The target is an immunoglobulin V-set domain-containing protein from Solea senegalensis.

Target sequence: MKTDLLFTFLFIQLSKACAEVLFRSLMENQSMELSCSLQRNLGSLTHLHLYHRGVQHQITLLSMADGGEVRLSPDHRGRMQFRGGLHSLHVNVTISHLEHSDTGLYMWELSYREMDNTDLIHSDTKVFLLVEGTGT

Starting nanobody (the binder), numbered sequentially along the chain: EVKLVESGGGLVQPGGSLRLSCAASGSISSFLMIGWYRQTPGKQRDLVADIILGEFLIYGDSVKGRFTISRDNTKNTVYLQMNSLKPEDTAVYYCYGLSKSFRRYWGQGTQVTVSS

Here is the predicted structure of the unmutated complex.
């Protein structure tokens, strides 16, 4: 009966949603590495985005598109590096020289093209970063 | 300036329940992060539960499924419902907030003791 597999999948998804956000606490001027695992069994990966949702608004830190350029946020260009691409097993982003404004929620978004030409949007684990400092 | 005041701690038997309250002197919608940490003597403070960006909930692994964080914006109060309490939940529980201006606020703490 396939209901047990579906129930297990839904339970895992609900558990992931409830524990989906990881908490990280780092100091100013340290570096953070974020990693996203790419699941090739979901179809053809066409887009990957990394978002930062801070105090005021959400920005796109990294954008990759199949056949397109990789774009990095201008505000982080000198402090952000990435490894990997849409055909890798992982994409890793390192943000160096952390500032208080780097505090916030980091979210991956993956877009897959399925065989029936529909798109599947998949979100990986979210990370909430608290940047602590010696500052006042 | 915002102040955080905890209440609701006390002595409870294993398997019992408690509800902690954290009253804020200002709007809790001004917080990027607000929630609960706990500390036992000789150990560092551990995450219990947080509300992030007013919508995302985080729980420590040891309390997931047993504790529930919630809020009432009209009362500027954050709650921690603690069910199925165990002796290892014994700690001082602190309300903690990080404002959108990145200021950190700690309450004075409330003692929770779980013992037979």
């Amino acid at each position: 009966m396939k209901t047990d597999l579906l129930f297990t999948f839904l339970f895992i998804q609900l558990s992931k949603a409830c524990a989906e956000v990881l908490f990280r606490s780092l100091m100013e001027n340290q570096s953070m590495e974020l990693s996203c695992s790419l699941q090739r069994n979901l179809g053809s990966l066409t887009h990957l985005h990394l978002y930062h949702r801070g105090v005021q608004h959400q920005i796109t830190l990294l954008s990759m598109a199949d056949g397109g350029e990789v774009r990095l946020s201008p505000d982080h260009r000198g402090r952000m590096q990435f490894r990997g691409g849409l055909h890798s097993l992982h994409v890793n982003v390192t943000i160096s020289h952390l500032e208080h404004s780097d505090t916030g929620l980091y979210m991956w978004e993956l877009s897959y093209r399925e065989m029936d030409n529909t798109d599947l949007i998949h979100s990986d684990t979210k990370v909430f970063l608290l940047v602590e400092g010696t500052g006042t | 300036e915002v102040k955080l005041v905890e209440s609701g701690g006390g002595l409870v038997q294993p398997g019992g329940s408690l509800r902690l309250s954290c009253a804020a002197s200002g709007s809790i919608s001004s917080f990027l992060m607000i929630g609960w940490y706990r500390q036992t003597p000789g150990k560092q403070r551990d995450l219990v539960a947080d509300i992030i960006l007013g919508e995302f909930l985080i729980y420590g692994d040891s309390v997931k499924g047993r504790f529930t964080i919630s809020r009432d914006n009209t009362k500027n109060t954050v709650y921690l419902q603690m069910n199925s309490l165990k002796p290892e939940d014994t700690a001082v529980y602190y309300c903690y907030g990080l404002s959108k201006s990145f200021r950190r606020y700690w309450g004075q703490g409330t003692q929770v003791t779980v013992s037979s």

All structures and all effects of sequence changes described here come from computational prediction, not from measurement.

The first mutant changes L to R at position 53, in the binder's CDR2, and its predicted affinity is lower than that of the starting design. The leucine packs against target R53, whereas the arginine has no reliable modelled position. A positive charge placed beside the target's own arginine may be repelled, so the starting design remains the running best.

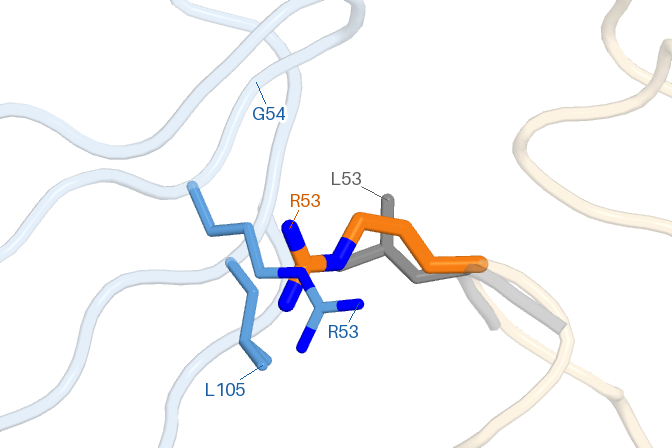
Close-up of L to R at position 53, overlaid on the earlier design's pose near target R53, G54 and L105, with the old side chain gray, the new one orange and target residues blue. Here and below, any dashes link polar atoms that lie close in one sampled model; the text goes by what most predictions agree on, which may be fewer bonds.

Changing F to Y at position 56, also in CDR2, leaves predicted affinity about the same. The phenylalanine lies against target L105 and K126. Tyrosine keeps both contacts and adds target V21, while binder L32 loses its contact with target F128. The site appears to tolerate a hydroxyl on the ring without profiting from it, and the edit is not kept.

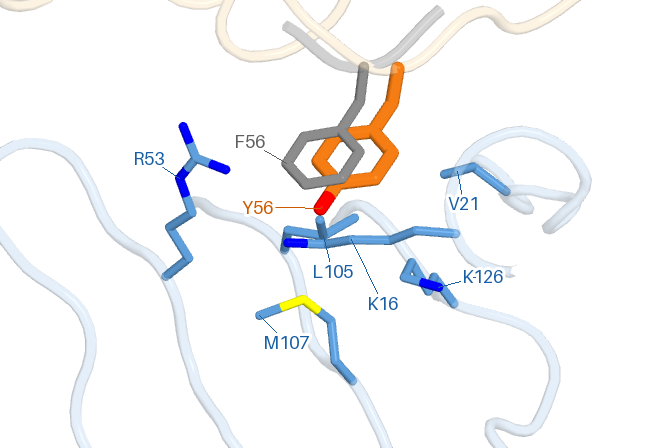
F to Y at position 56, with target residues including V21, L105 and K126.

An edit of K to G at position 100, in CDR3, is predicted to improve binding. The lysine packs against target V55, which the glycine only grazes, and binder F102 also comes away from that valine. In exchange, binder L32 gains a contact with target G54 and binder L53 gains one with V55. Removing a long, charged side chain may let CDR1 and CDR2 settle against this target loop. This mutant becomes the running best.

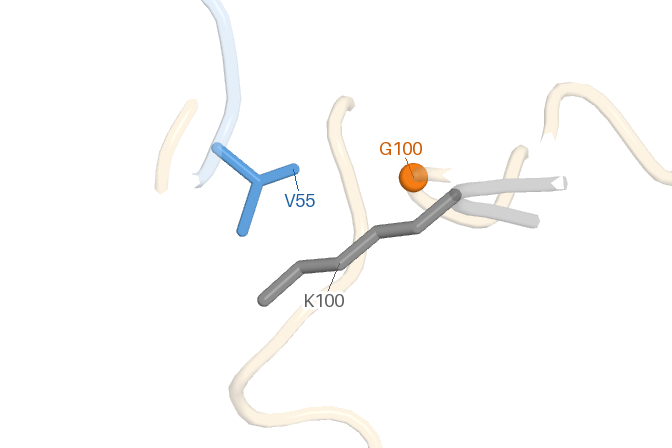
K to G at position 100, with target V55.

With L to F at position 98, in CDR3, predicted affinity falls below that of the running best. The leucine makes only light contact with target T103 and L130, and the phenylalanine cannot be placed with confidence. A rigid aromatic ring may be too bulky for this space, and the leucine stays.

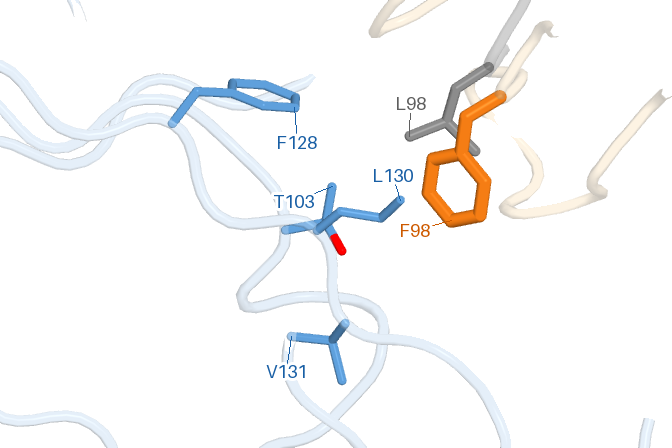
L to F at position 98, with target T103, F128, L130 and V131.

Replacing F with I at position 31, in CDR1, has essentially no effect on predicted affinity. Both side chains merely brush target V55, which suggests that the ring contributes little to the interface. The running best is unchanged.

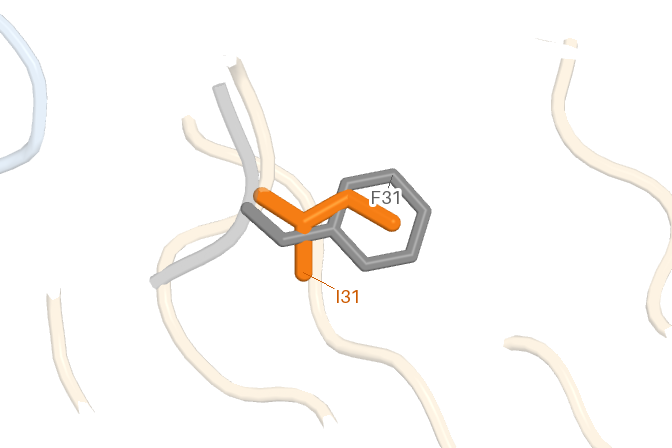
F to I at position 31, with no target residue close enough to be drawn.

The mutant with F to L at position 56 is predicted to bind less well. In the running best, the phenylalanine rests on target V21, L105 and K126, but the leucine's placement is uncertain. Since tyrosine is tolerated here, a flat ring may cover this patch in a way that a smaller, branched side chain cannot. The edit is dropped.

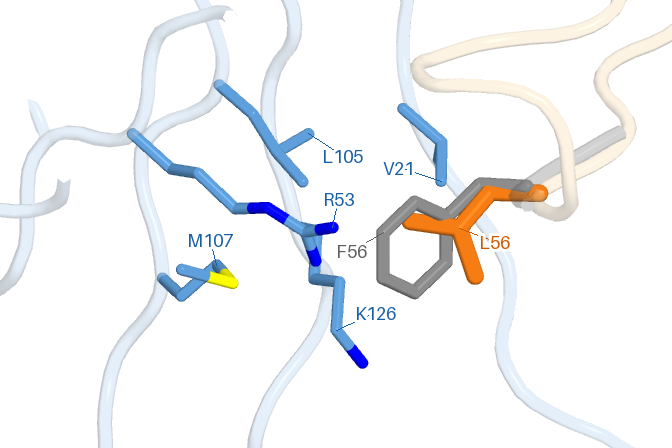
F to L at position 56, with target residues including V21, L105 and K126.

Substituting R with V at position 104, in CDR3, is predicted to impair binding. The arginine forms a salt bridge with target E132, and the model gives no dependable position for the valine. A short, uncharged side chain cannot form that ion pair, which probably explains the loss. The arginine is retained.

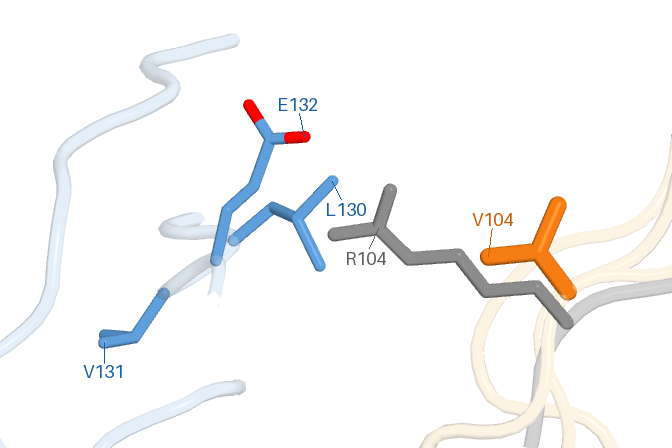
R to V at position 104, with target L130, V131 and E132.

For E to D at position 55, in CDR2, predicted affinity is lower. The glutamate makes a salt bridge with target R53, while the aspartate is not confidently positioned. Aspartate carries the same charge but is shorter by a methylene group, so reach seems to matter as well as charge. The glutamate stays.

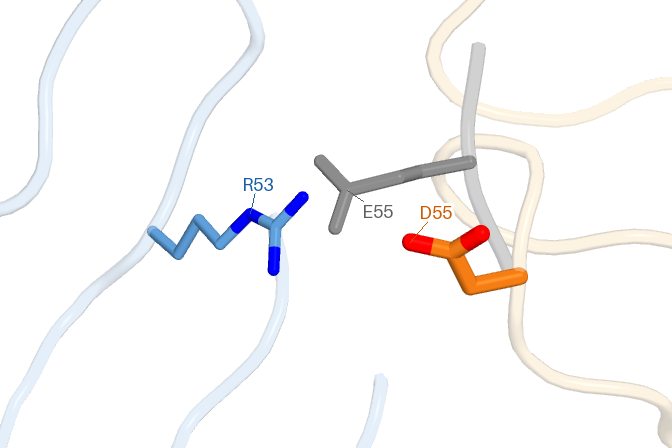
E to D at position 55, with target R53.

Changing F to R at position 56 gives a much lower predicted affinity. The ring's packing on target V21, L105 and K126 gives way to an arginine with no well-defined placement. The edit probably both removes a fitted hydrophobic surface and brings a positive charge close to K126. It is not carried forward.

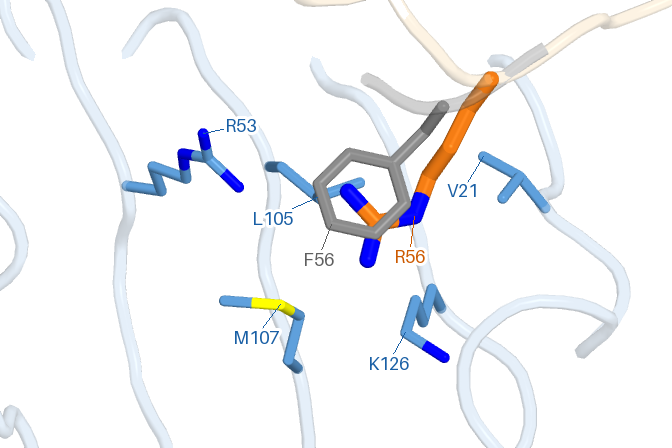
F to R at position 56, with target residues including V21, R53, L105 and K126.

Predicted affinity holds roughly steady when F is changed to S at position 102, in CDR3. The phenylalanine packs on target H100, S101 and T103, whereas serine keeps only a faint contact with H100. The contacts alone do not explain this tolerance, although packing on such polar residues may be worth little. The running best keeps its phenylalanine.

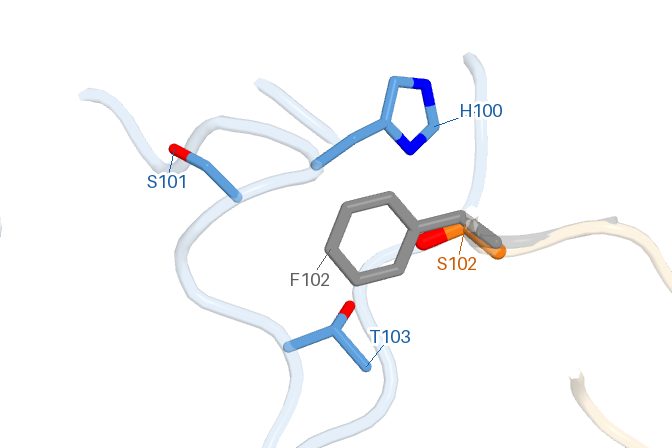
F to S at position 102, with target H100, S101 and T103.

Two edits together, S to Y at position 30 in CDR1 and L to K at position 53 in CDR2, are predicted to impair binding severely. The serine only skims target V55, while the leucine packs against target R53, G54, V55 and L105. Neither replacement is placed reliably. The loss cannot be assigned to either edit alone, though it agrees with the earlier arginine mutant in suggesting that position 53 is unsuited to a positive charge. Neither edit is kept.

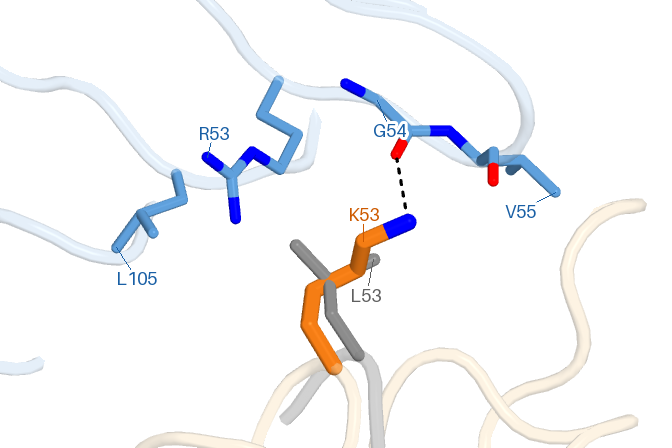
L to K at position 53, with target R53, G54, V55 and L105.

An edit of F to S at position 31 leaves predicted binding much as it is. Serine, like phenylalanine, has only marginal contact with target V55. Aromatic, aliphatic and small polar residues all fare alike here, as would be expected at the edge of an interface. The running best stands.

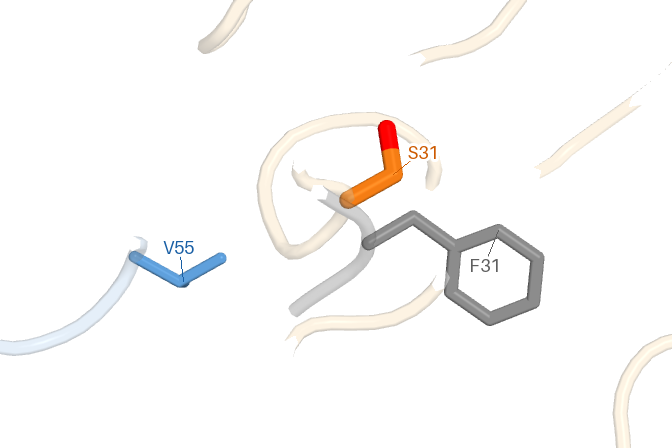
F to S at position 31, with target V55.

With I to R at position 58, in CDR2, predicted affinity is higher. The isoleucine packs on target V21 and F23. The arginine keeps only F23, and binder L53 gains a contact with target F128. Arginine's long side chain can lie along an aromatic ring, and a small shift of CDR2 may also help, but the contacts do not establish the cause. No new salt bridge appears. This mutant becomes the running best, carrying G100 and R58.

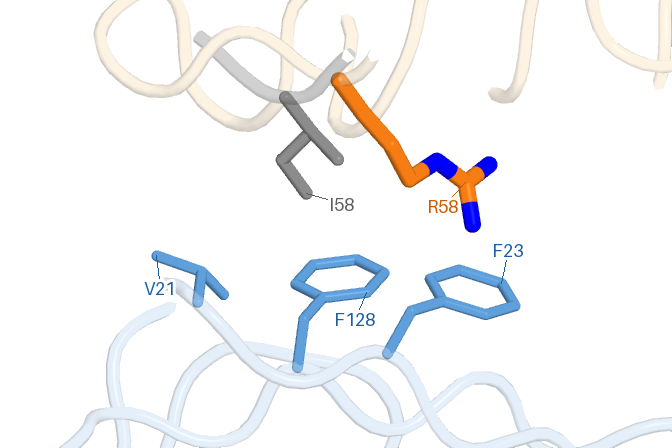
I to R at position 58, with target V21, F23 and F128.

Combining L to Y at position 32, in CDR1, with I to L at position 52, in CDR2, is predicted to improve binding. The leucine at position 32 touches target G54 and V55, and the tyrosine keeps these while extending to target T103, G104 and F128. At position 52, both the old and new side chains pack on F128. The tyrosine's broader coverage is a plausible source of the gain, but neither edit is tested alone, so the credit belongs to the pair. Both join the running best.

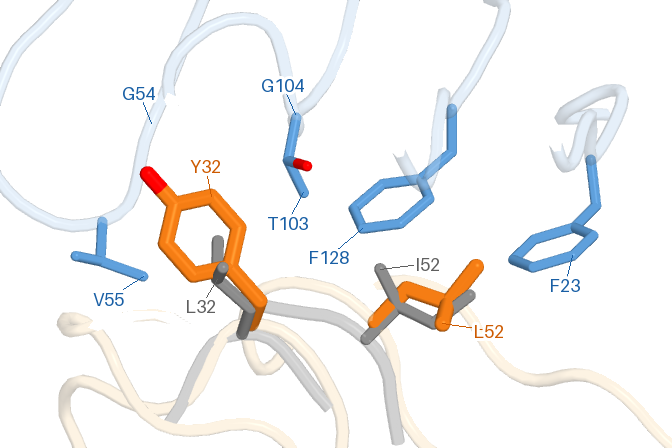
L to Y at position 32 and I to L at position 52, with target F23, G54, V55, T103, G104 and F128.

Predicted affinity is far lower for the mutant with L to P at position 52 and F to W at position 56. The original residues pack on target F128 and on target V21, L105 and K126, respectively, and the positions of both replacements are uncertain. Proline could distort the CDR2 backbone, and tryptophan could be too large for a site that accepts phenylalanine or tyrosine. Their effects cannot be separated, and both edits are discarded.

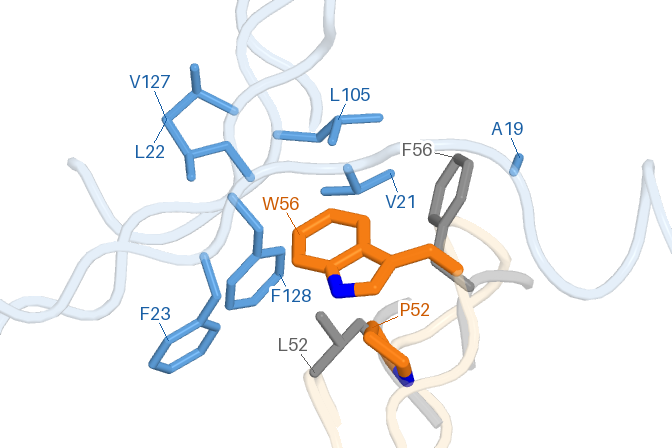
L to P at position 52 and F to W at position 56, overlaid on the earlier design's pose, with target residues including V21, F23, L105 and F128.

Changing L to G at position 98 is predicted to impair binding greatly. The leucine only lightly touches target T103 and L130, and glycine makes no consistent contact with the target. Neighbouring binder residues are affected too: Y32 gains target L130 but loses G54 and G104, and M33 loses target F128. The leucine may therefore support the CDR1 side chains that do the packing. Since phenylalanine also lowers predicted affinity here, the site seems to need a medium-sized residue. The edit is not kept.

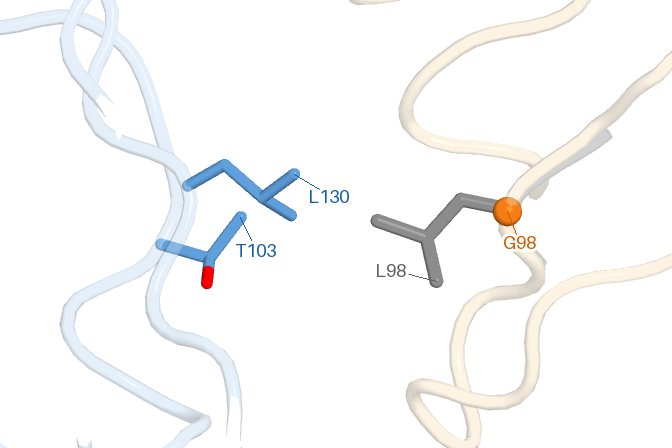
L to G at position 98, with target T103 and L130.

The best design overall carries L to Y at position 32, I to L at position 52, I to R at position 58 and K to G at position 100. Its predicted affinity is far higher than that of the starting design, and its interface is modelled with confidence.

Final sequence: EVKLVESGGGLVQPGGSLRLSCAASGSISSFYMIGWYRQTPGKQRDLVADILLGEFLRYGDSVKGRFTISRDNTKNTVYLQMNSLKPEDTAVYYCYGLSGSFRRYWGQGTQVTVSS

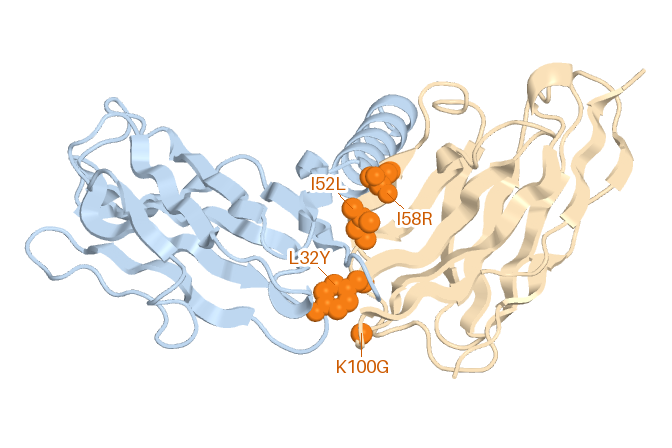
The whole final complex, with the target pale blue, the binder pale orange and the side chains that differ from the start shown as orange spheres.

The predictions favor a binder that covers the target's hydrophobic strand surface around F128, along with the nearby G54 and V55 loop. Binder Y32, M33, L52 and L53 all meet F128, with Y32 and L53 also reaching the loop. Position 56 favors phenylalanine or tyrosine against target V21, L105 and K126, and position 58 does better with arginine than isoleucine against target F23. Salt bridges complete the interface, calling for a full-length glutamate at binder position 55 opposite target R53 and an arginine at binder position 104 opposite target E132. In CDR3, glycine is preferred to lysine at position 100 and leucine is the best residue tried at position 98, while positions 31 and 102 tolerate the substitutions tested.

The predictions disfavor a positive charge at binder positions 53 or 56, loss of the ring at 56, shortening of either salt-bridging side chain, and a much larger or smaller residue at 98. The combination of proline at 52 and tryptophan at 56 is also best avoided.